The target is an acyl-CoA N-acyltransferase from Vitreoscilla.

Target sequence: MSDLHYTHIQNPQQLPSHQQKIQDAWHLHNQLRPQFLTDAEKYVDYIALLLSERQQFLIVQNESGQIIGLALFNMHHNTYQGKILFLEDLVIDENLRGTGVGEQVLKQCEHIAKENGCSHLSLDSGVFRSRAHKFYFTHDYIADCFHFSKALA

Starting minibinder sequence: GLREAFKRYLEDLFSDDDGDDVVAQDDDLGAGLSPAELAAYAYAQFQVLQKQRDILLEQAKTMTPEQKAEVIESLADEFDLAVAEFEELVSQ

Predicted structure:
């Protein structure tokens, strides 16, 4: 198993030292969010906004320094599980499909959650994302809630 | 339609592929669905799978392709009933 290098950006103050690395991650993030993350030139500013809202960004590089994965998540308290890590995005380079990298990155996110006292790692996944669902089901996640949303005019 | 989208979902779920594939582009199966159709699909998928998902994943490890096809058709029949149930529920 190749060693993965993790860059964990936890707050806006850390952004300047990672600005180019964040920019370089756009194309991978765009694979997951092609309808929303459409403008590479605005990407770093959008990540800065997310960091200012207590989101955290994990960039994953292989031994060659290529960005091959990323995760976006936040930690917060709720009234039924206490402190949790909510995983907003997890994406691995499409060319590394089935190589074990996704599992390693998921385990790293779980490790970060445990180190920060989280009782759960939780996420939402769209109903048509069959391969993502298989991935989470086979890694002991359960689908126990409906997610409801409404577009507001 | 919705039945075919659900059958495709099950084919992926029961595939022999490694569960390590997290690059999730939404495929075209959901493209063009109205909000009402999406709601019916989500309801029916959850109703059919929630109670038996873990059992089905474990059983799929030992099913032949023919057995998988039979299970998929049976679950798609349940899915169609759940869609009808949802549509009746929301029409009240």
């Amino acid at each position: 198993m190749s060693d993965l290098h993790y860059t964990h950006i936890q707050n806006p103050q850390q952004l300047p030292s990672h600005q180019q690395k964040i920019q370089d991650a756009w194309h991978l993030h765009n694979q997951l969010r092609p309808q929303f993350l459409t403008d590479a030139e605005k990407y770093v500013d959008y990540i800065a906004l997310l960091l200012s809202e207590r989101q955290q960004f994990l960039i994953v590089q292989n031994e060659s320094g290529q960005i091959i994965g990323l995760a976006l998540f936040n930690m917060h308290h709720n009234t039924y599980q206490g402190k949790i890590l909510f995983l907003e995005d997890l994406v691995i380079d499409e060319n590394l499909r089935g190589t074990g990298v996704g599992e390693q990155v998921l385990k790293q996110c779980e490790h970060i959650a445990k180190e920060n006292g989280c009782s759960h790692l939780s996420l939402d996944s769209g109903v048509f994302r069959s391969r993502a669902h298989k991935f989470y089901f086979t890694h002991d996640y359960i689908a126990d809630c409906f997610h409801f949303s409404k577009a507001l005019a | 339609g919705l039945r075919e989208a659900f059958k495709r979902y099950l084919e992926d779920l029961f595939s022999d592929d490694d569960g390590d594939d997290v690059v999730a582009q939404d495929d075209d199966l959901g493209a063009g669905l109205s909000p009402a159709e999406l709601a019916a699909y989500a309801y029916a998928q959850f109703q059919v799978l929630q109670k038996q998902r873990d059992i089905l994943l474990e059983q799929a490890k030992t099913m032949t392709p023919e057995q998988k096809a039979e299970v998929i058709e049976s679950l798609a029949d349940e899915f169609d009933l759940a869609v009808a149930e949802f549509e009746e529920l929301v029409s009240q």

All structures and binding effects described here came from computer prediction, not from laboratory experiments.

The first candidate combined S15P, Q25N and F46Q in the binder, and its predicted binding was lower. S15 had hydrogen-bonded to the target's K134, partly through the backbone, F46 had rested against the target's D144 and F146, and Q25 had made only glancing contacts. The variant could not be placed reliably. Proline lacks both a hydroxyl and a backbone NH, and glutamine gives up an aromatic ring, so either could have hurt. The starting sequence remained the working design.

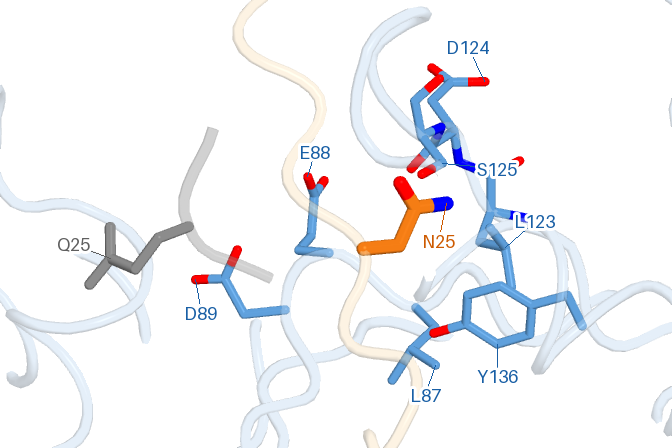
Q25N near the target's D89, D124 and Y136, with the variant overlaid on the earlier pose, the old side chain gray, the new one orange and target residues blue. In every panel, a dashed line is a polar contact in that particular model; the text goes by what most predictions agree on, which may be fewer bonds.

With D12N and A24W, the binder was predicted to hold the target more tightly. In the first helix, N12 kept the aspartate's hydrogen bond to the target's S130 while shedding its charge. In the loop, A24 had only grazed the target's L32 and R129, whereas W24 made a backbone hydrogen bond to R129. The binder's D21 lost its salt bridge to the target's R131. Neither substitution could be credited alone, and both entered the working design.

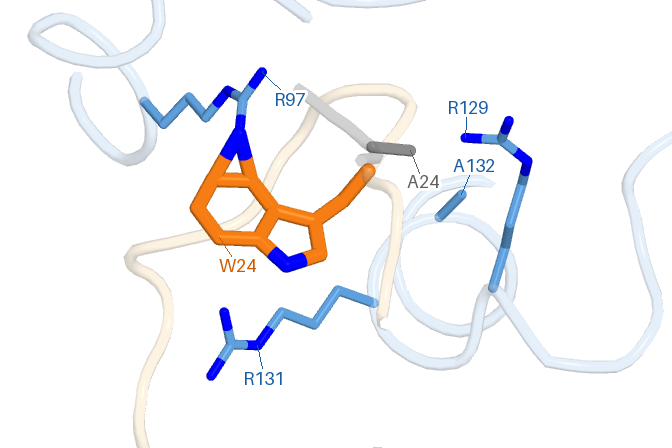
A24W beside the target's R97, R129, R131 and A132.

Next came R53F and L57V in the binder's second helix, and the modelled binding was far looser. Both original residues had leaned on the target's F137, and the variant found no dependable binding position. Arginine's long, flexible chain and leucine's reach may have suited that ring better than a rigid phenylalanine and a short valine, which is also a poorer helix former. The pair was dropped.

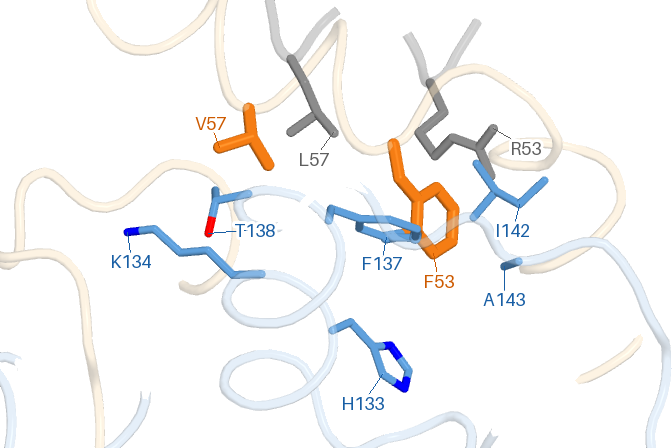
R53F and L57V near the target's H133, K134, F137 and T138.

The candidate carrying D18Q and L38Y was predicted to preserve affinity. Q18, in the loop, sat more firmly against the target's G98 than the aspartate had. Y38, in the second helix, kept leucine's contact with the target's F128 and reached V127 too. The larger ring evidently fitted, but the extra contact brought no clear benefit, and neither substitution was kept.

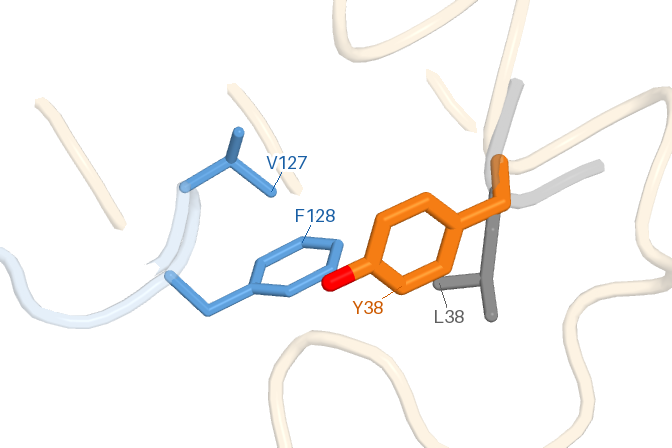
L38Y beside the target's V127 and F128.

For the loop substitutions Q25D and L29I, estimated affinity was close to that of the working design. D25 moved closer to the target's R129, a sensible neighbor for an acid, and the binder's D26 gained a salt bridge to the target's R131. I29 lay against the target's F128 as leucine had, suggesting that either hydrophobic shape would serve. The working design stayed as it was.

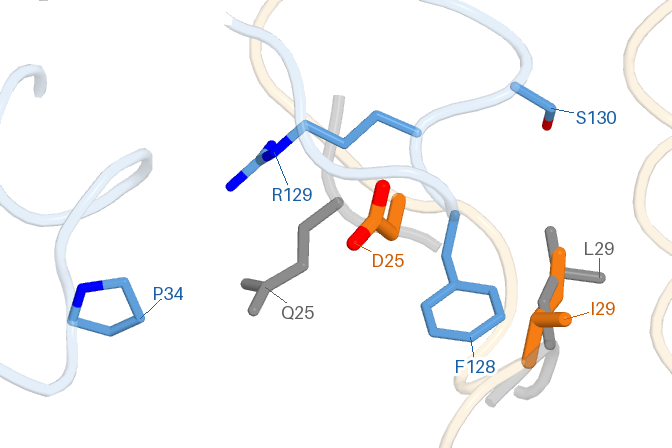
Q25D and L29I with the target's P34, F128, R129 and S130.

When the binder carried D17L and Q45Y, its predicted affinity fell. D17 in the loop had lightly touched the target's K134, while Q45 in the second helix had rested on the target's V127 and hydrogen-bonded to its backbone. The variant's placement was too uncertain to read new contacts. Removing an acid near a lysine could have cost something, as could replacing a well-placed amide with a bulky ring. Both were discarded.

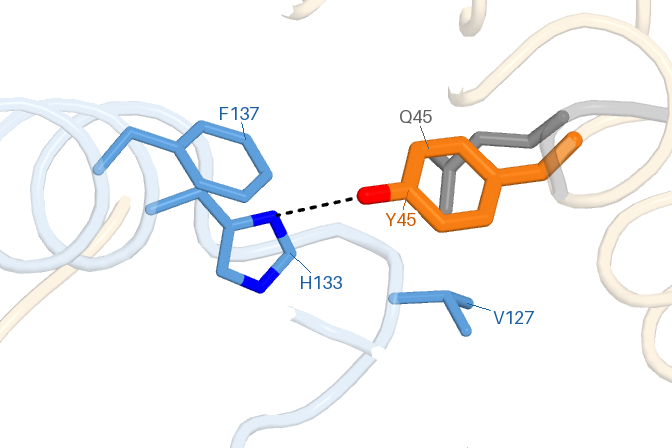
Q45Y near the target's V127, H133 and F137.

For Q52A alone, computed binding was higher. Neither glutamine nor alanine at this second-helix position touched the target consistently, so the effect was probably indirect. Nearby, the binder's L56 gained contact with the target's K134 as L57 left the target's F137, and the loop's D21 and V22 also gained contacts. Alanine favors helices and may have steadied or slightly repositioned this one. Q52A was carried forward.

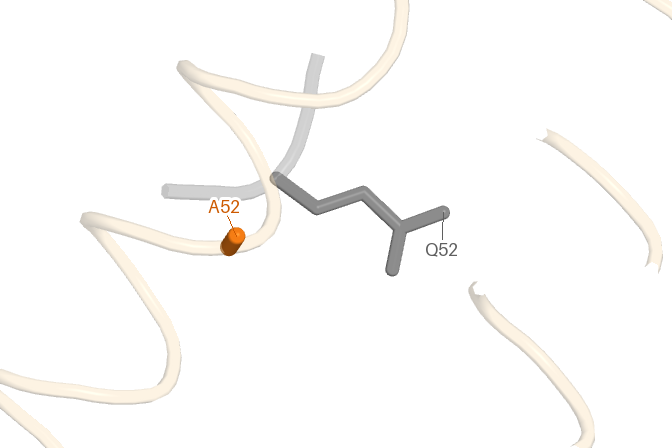
Q52A with the old binder overlaid on the new pose and no target residue close enough to draw.

With V23A and L33M in the loop, the binder appeared just as tightly bound in the prediction. V23 had merely brushed the target's L32, V91 and I92, so there was probably little to lose, and alanine still brushed I92. The flexible M33 settled against the target's F128 more fully than leucine had, without a net gain. Neither was adopted.

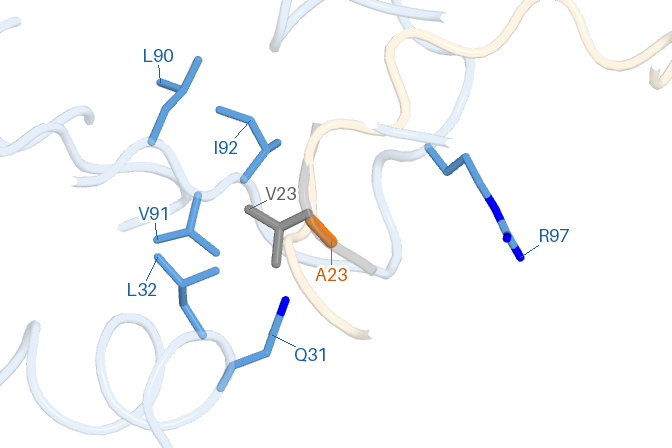
V23A among the target's Q31, L32, L90, V91, I92 and R97.

A candidate combining L29I, L33M and A42S was likewise predicted to bind much as the working design did. I29 kept its contact with the target's F128, and M33 again drew closer to that ring. In the second helix, S42 only skimmed the target's V127 and F146, as alanine had. These conservative swaps seemed to be tolerated without adding anything, and they were left behind.

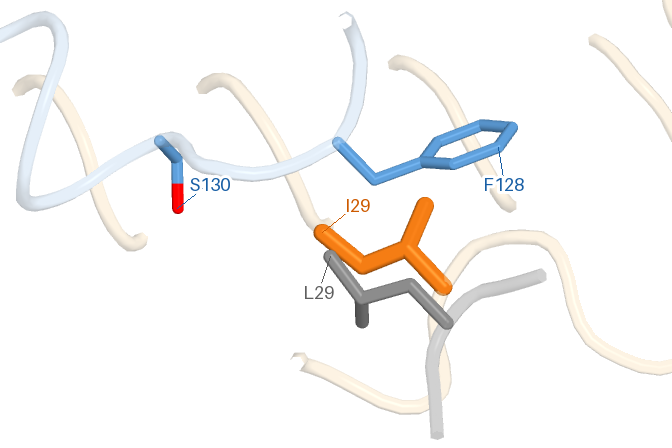
L29I beside the target's F128 and S130.

The pairing of V22Y and L38E was predicted to enhance affinity. V22 in the loop had touched the target's L90 and F135. Tyrosine kept those contacts, extended to I92 and Y136, and hydrogen-bonded to the backbone of L90, a good match for a ring with a polar tip. E38 still lay against the target's F128, presumably through its short carbon stem. The tyrosine offered the more visible explanation, but the two were not separated, and both joined the working design.

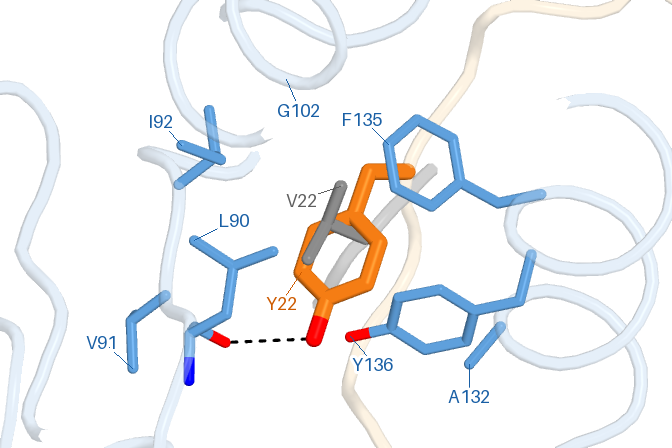
V22Y among the target's L90, I92, F135 and Y136.

The estimated affinity of the Y9Q and D21Y variant was lower than the working design's. Y9 in the first helix had lain against the target's S130 and H133, hydrogen-bonding to the histidine. Q9 kept S130 and bonded to the backbone of the target's V127, but let go of H133.

Meanwhile, Y21 abandoned the aspartate's contacts with the target's R97 and G98 for L90, F135 and Y136, the patch already used by the binder's Y22, which lost its hydrogen bond. The neighboring tyrosines may have competed for one site. Neither substitution was retained.

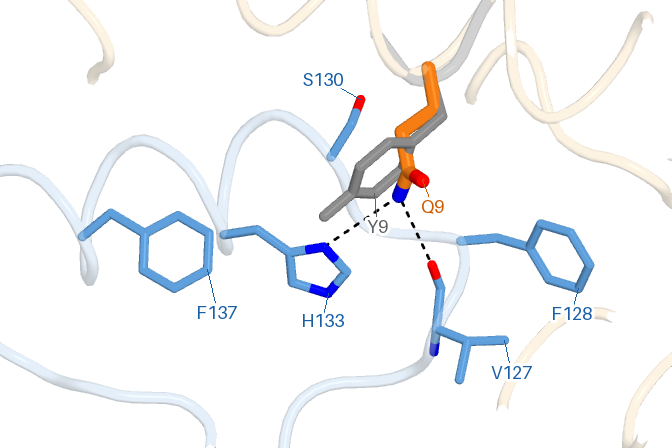
Y9Q with the target's V127, F128, S130, H133 and F137.

With A36E as the only change, predicted affinity held steady. This second-helix position had no lasting contact with the target before or after, so the added charge probably just faced solvent. The working design kept its alanine.

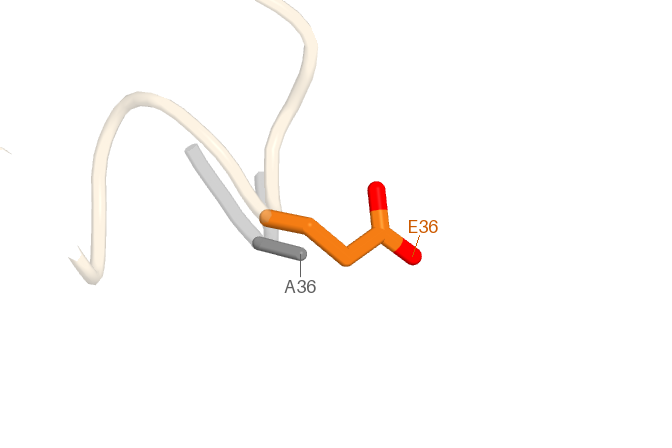
A36E, with no target residue near enough to be drawn.

For Q25Y and D27T, both in the loop, modelled binding was lower. In the working design, Q25 had hydrogen-bonded to the target's R97 and D27 to its S130. Y25 only grazed R97 and R131, and T27 made no consistent contact. The binder's W24 also shifted toward the target's L90 and I92, and Y22 lost its bond to the L90 backbone. Losing these polar links may have unsettled the loop, and the pair was set aside.

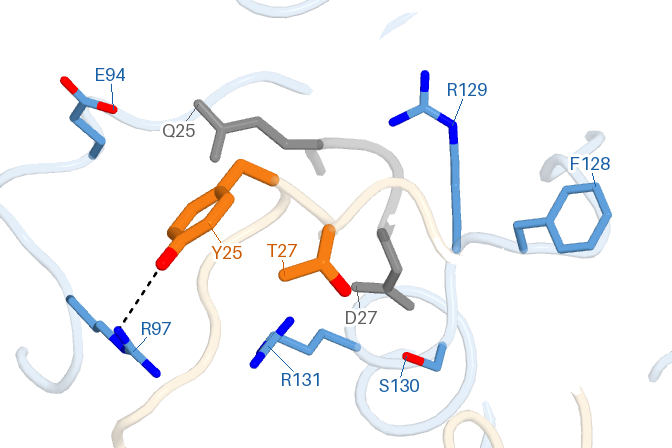
Q25Y and D27T near the target's R97, R129, S130 and R131.

With L29I, A39S and L49I together, the binder was predicted to bind more tightly. I29 still met the target's F128, and I49 in the second helix met its F137 as leucine had. Position 39 stayed clear of the target, and W24 actually lost its backbone bond to the target's R129. The contacts did not explain the gain. L29I had appeared in earlier neutral candidates, which hinted at the other substitutions or the combination. All three were carried forward.

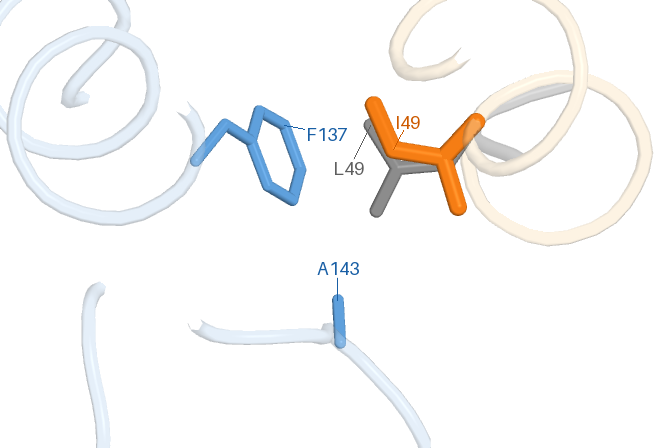
L49I beside the target's F137 and A143.

A candidate with Y9Q, W24A and Q25S was computed to bind far more loosely. Q9 again exchanged the target's H133 for a bond to the V127 backbone, and the binder's L13 lost H133 as well. A24 made a backbone bond to the target's R129 but gave up tryptophan's broad contact with L32 and R129. S25 swapped faint contacts with target arginines for one with E94. Removing two aromatic side chains plausibly cost more than backbone bonds could repay, and the working design was unchanged.

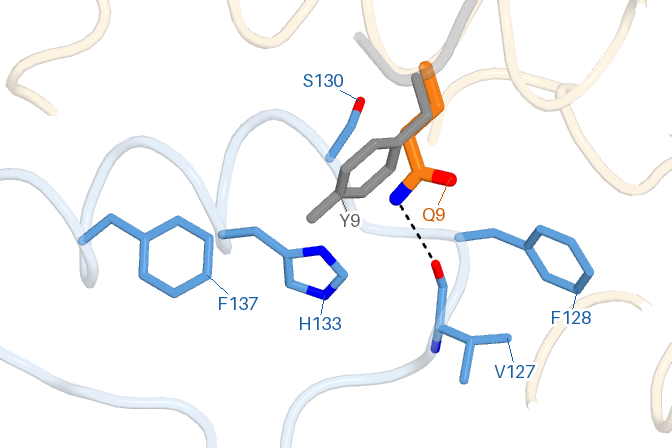
Y9Q near the target's V127, S130 and H133.

The combination of Y41F, A42N and R53I in the second helix was predicted to lower affinity. F41 kept tyrosine's contacts with the target's V127 and F128, and N42 pressed closer to its V127 and F146. I53 still touched the target's F137 but could not make arginine's hydrogen bond to the Y141 backbone. The binder's L13 and Q45 also lost packing contacts. Both candidates with a hydrophobic residue at 53 fared worse, although neither isolated that change. These substitutions were not kept.

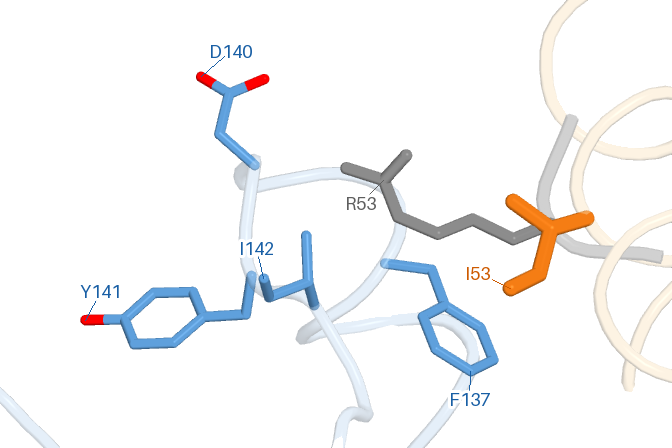
R53I beside the target's F137, D140, Y141 and I142.

The best design overall therefore carried D12N, V22Y, A24W, L29I, L38E, A39S, L49I and Q52A. It had a confidently modelled interface and was predicted to bind far better than the starting binder.

Final sequence: GLREAFKRYLENLFSDDDGDDYVWQDDDIGAGLSPAEESAYAYAQFQVIQKARDILLEQAKTMTPEQKAEVIESLADEFDLAVAEFEELVSQ

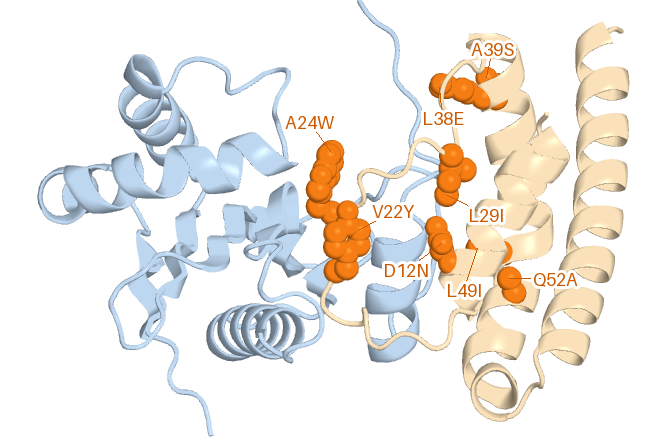
The whole final complex, with the target pale blue, the binder pale orange and side chains that differ from the start as orange spheres.

The predictions favored a binder that covered the target's exposed aromatic rings. Around the target's F137, that meant the binder's L13, I49 and L56, plus the long stem of R53. Around V127 and F128, it meant Y41 with I29 and L33, while position 38 accepted leucine, tyrosine or glutamate. Large aromatics served elsewhere: the binder's F46 against target residues 144 to 146, and W24 against the target's L32 and R129. Y22 arrived with a gain but had no steady contact in the final model, so its role was less certain.

The favored designs also kept specific polar partners, listed here binder first: Y9 with H133, N12 with S130 and R131, S15 and an acidic D17 with K134, Q45 with the V127 backbone, and R53 with the Y141 backbone. Alanine at 52 was preferred to glutamine despite not touching the target.

The predictions argued against glutamine at 9, hydrophobic replacements at 53, a second tyrosine beside Y22, and removing the loop's hydrogen-bonding side chains. Those warnings all came from combined substitutions, so they applied less firmly to any single position. Extra contact alone was a poor guide, since several candidates gained it with no rise in predicted affinity.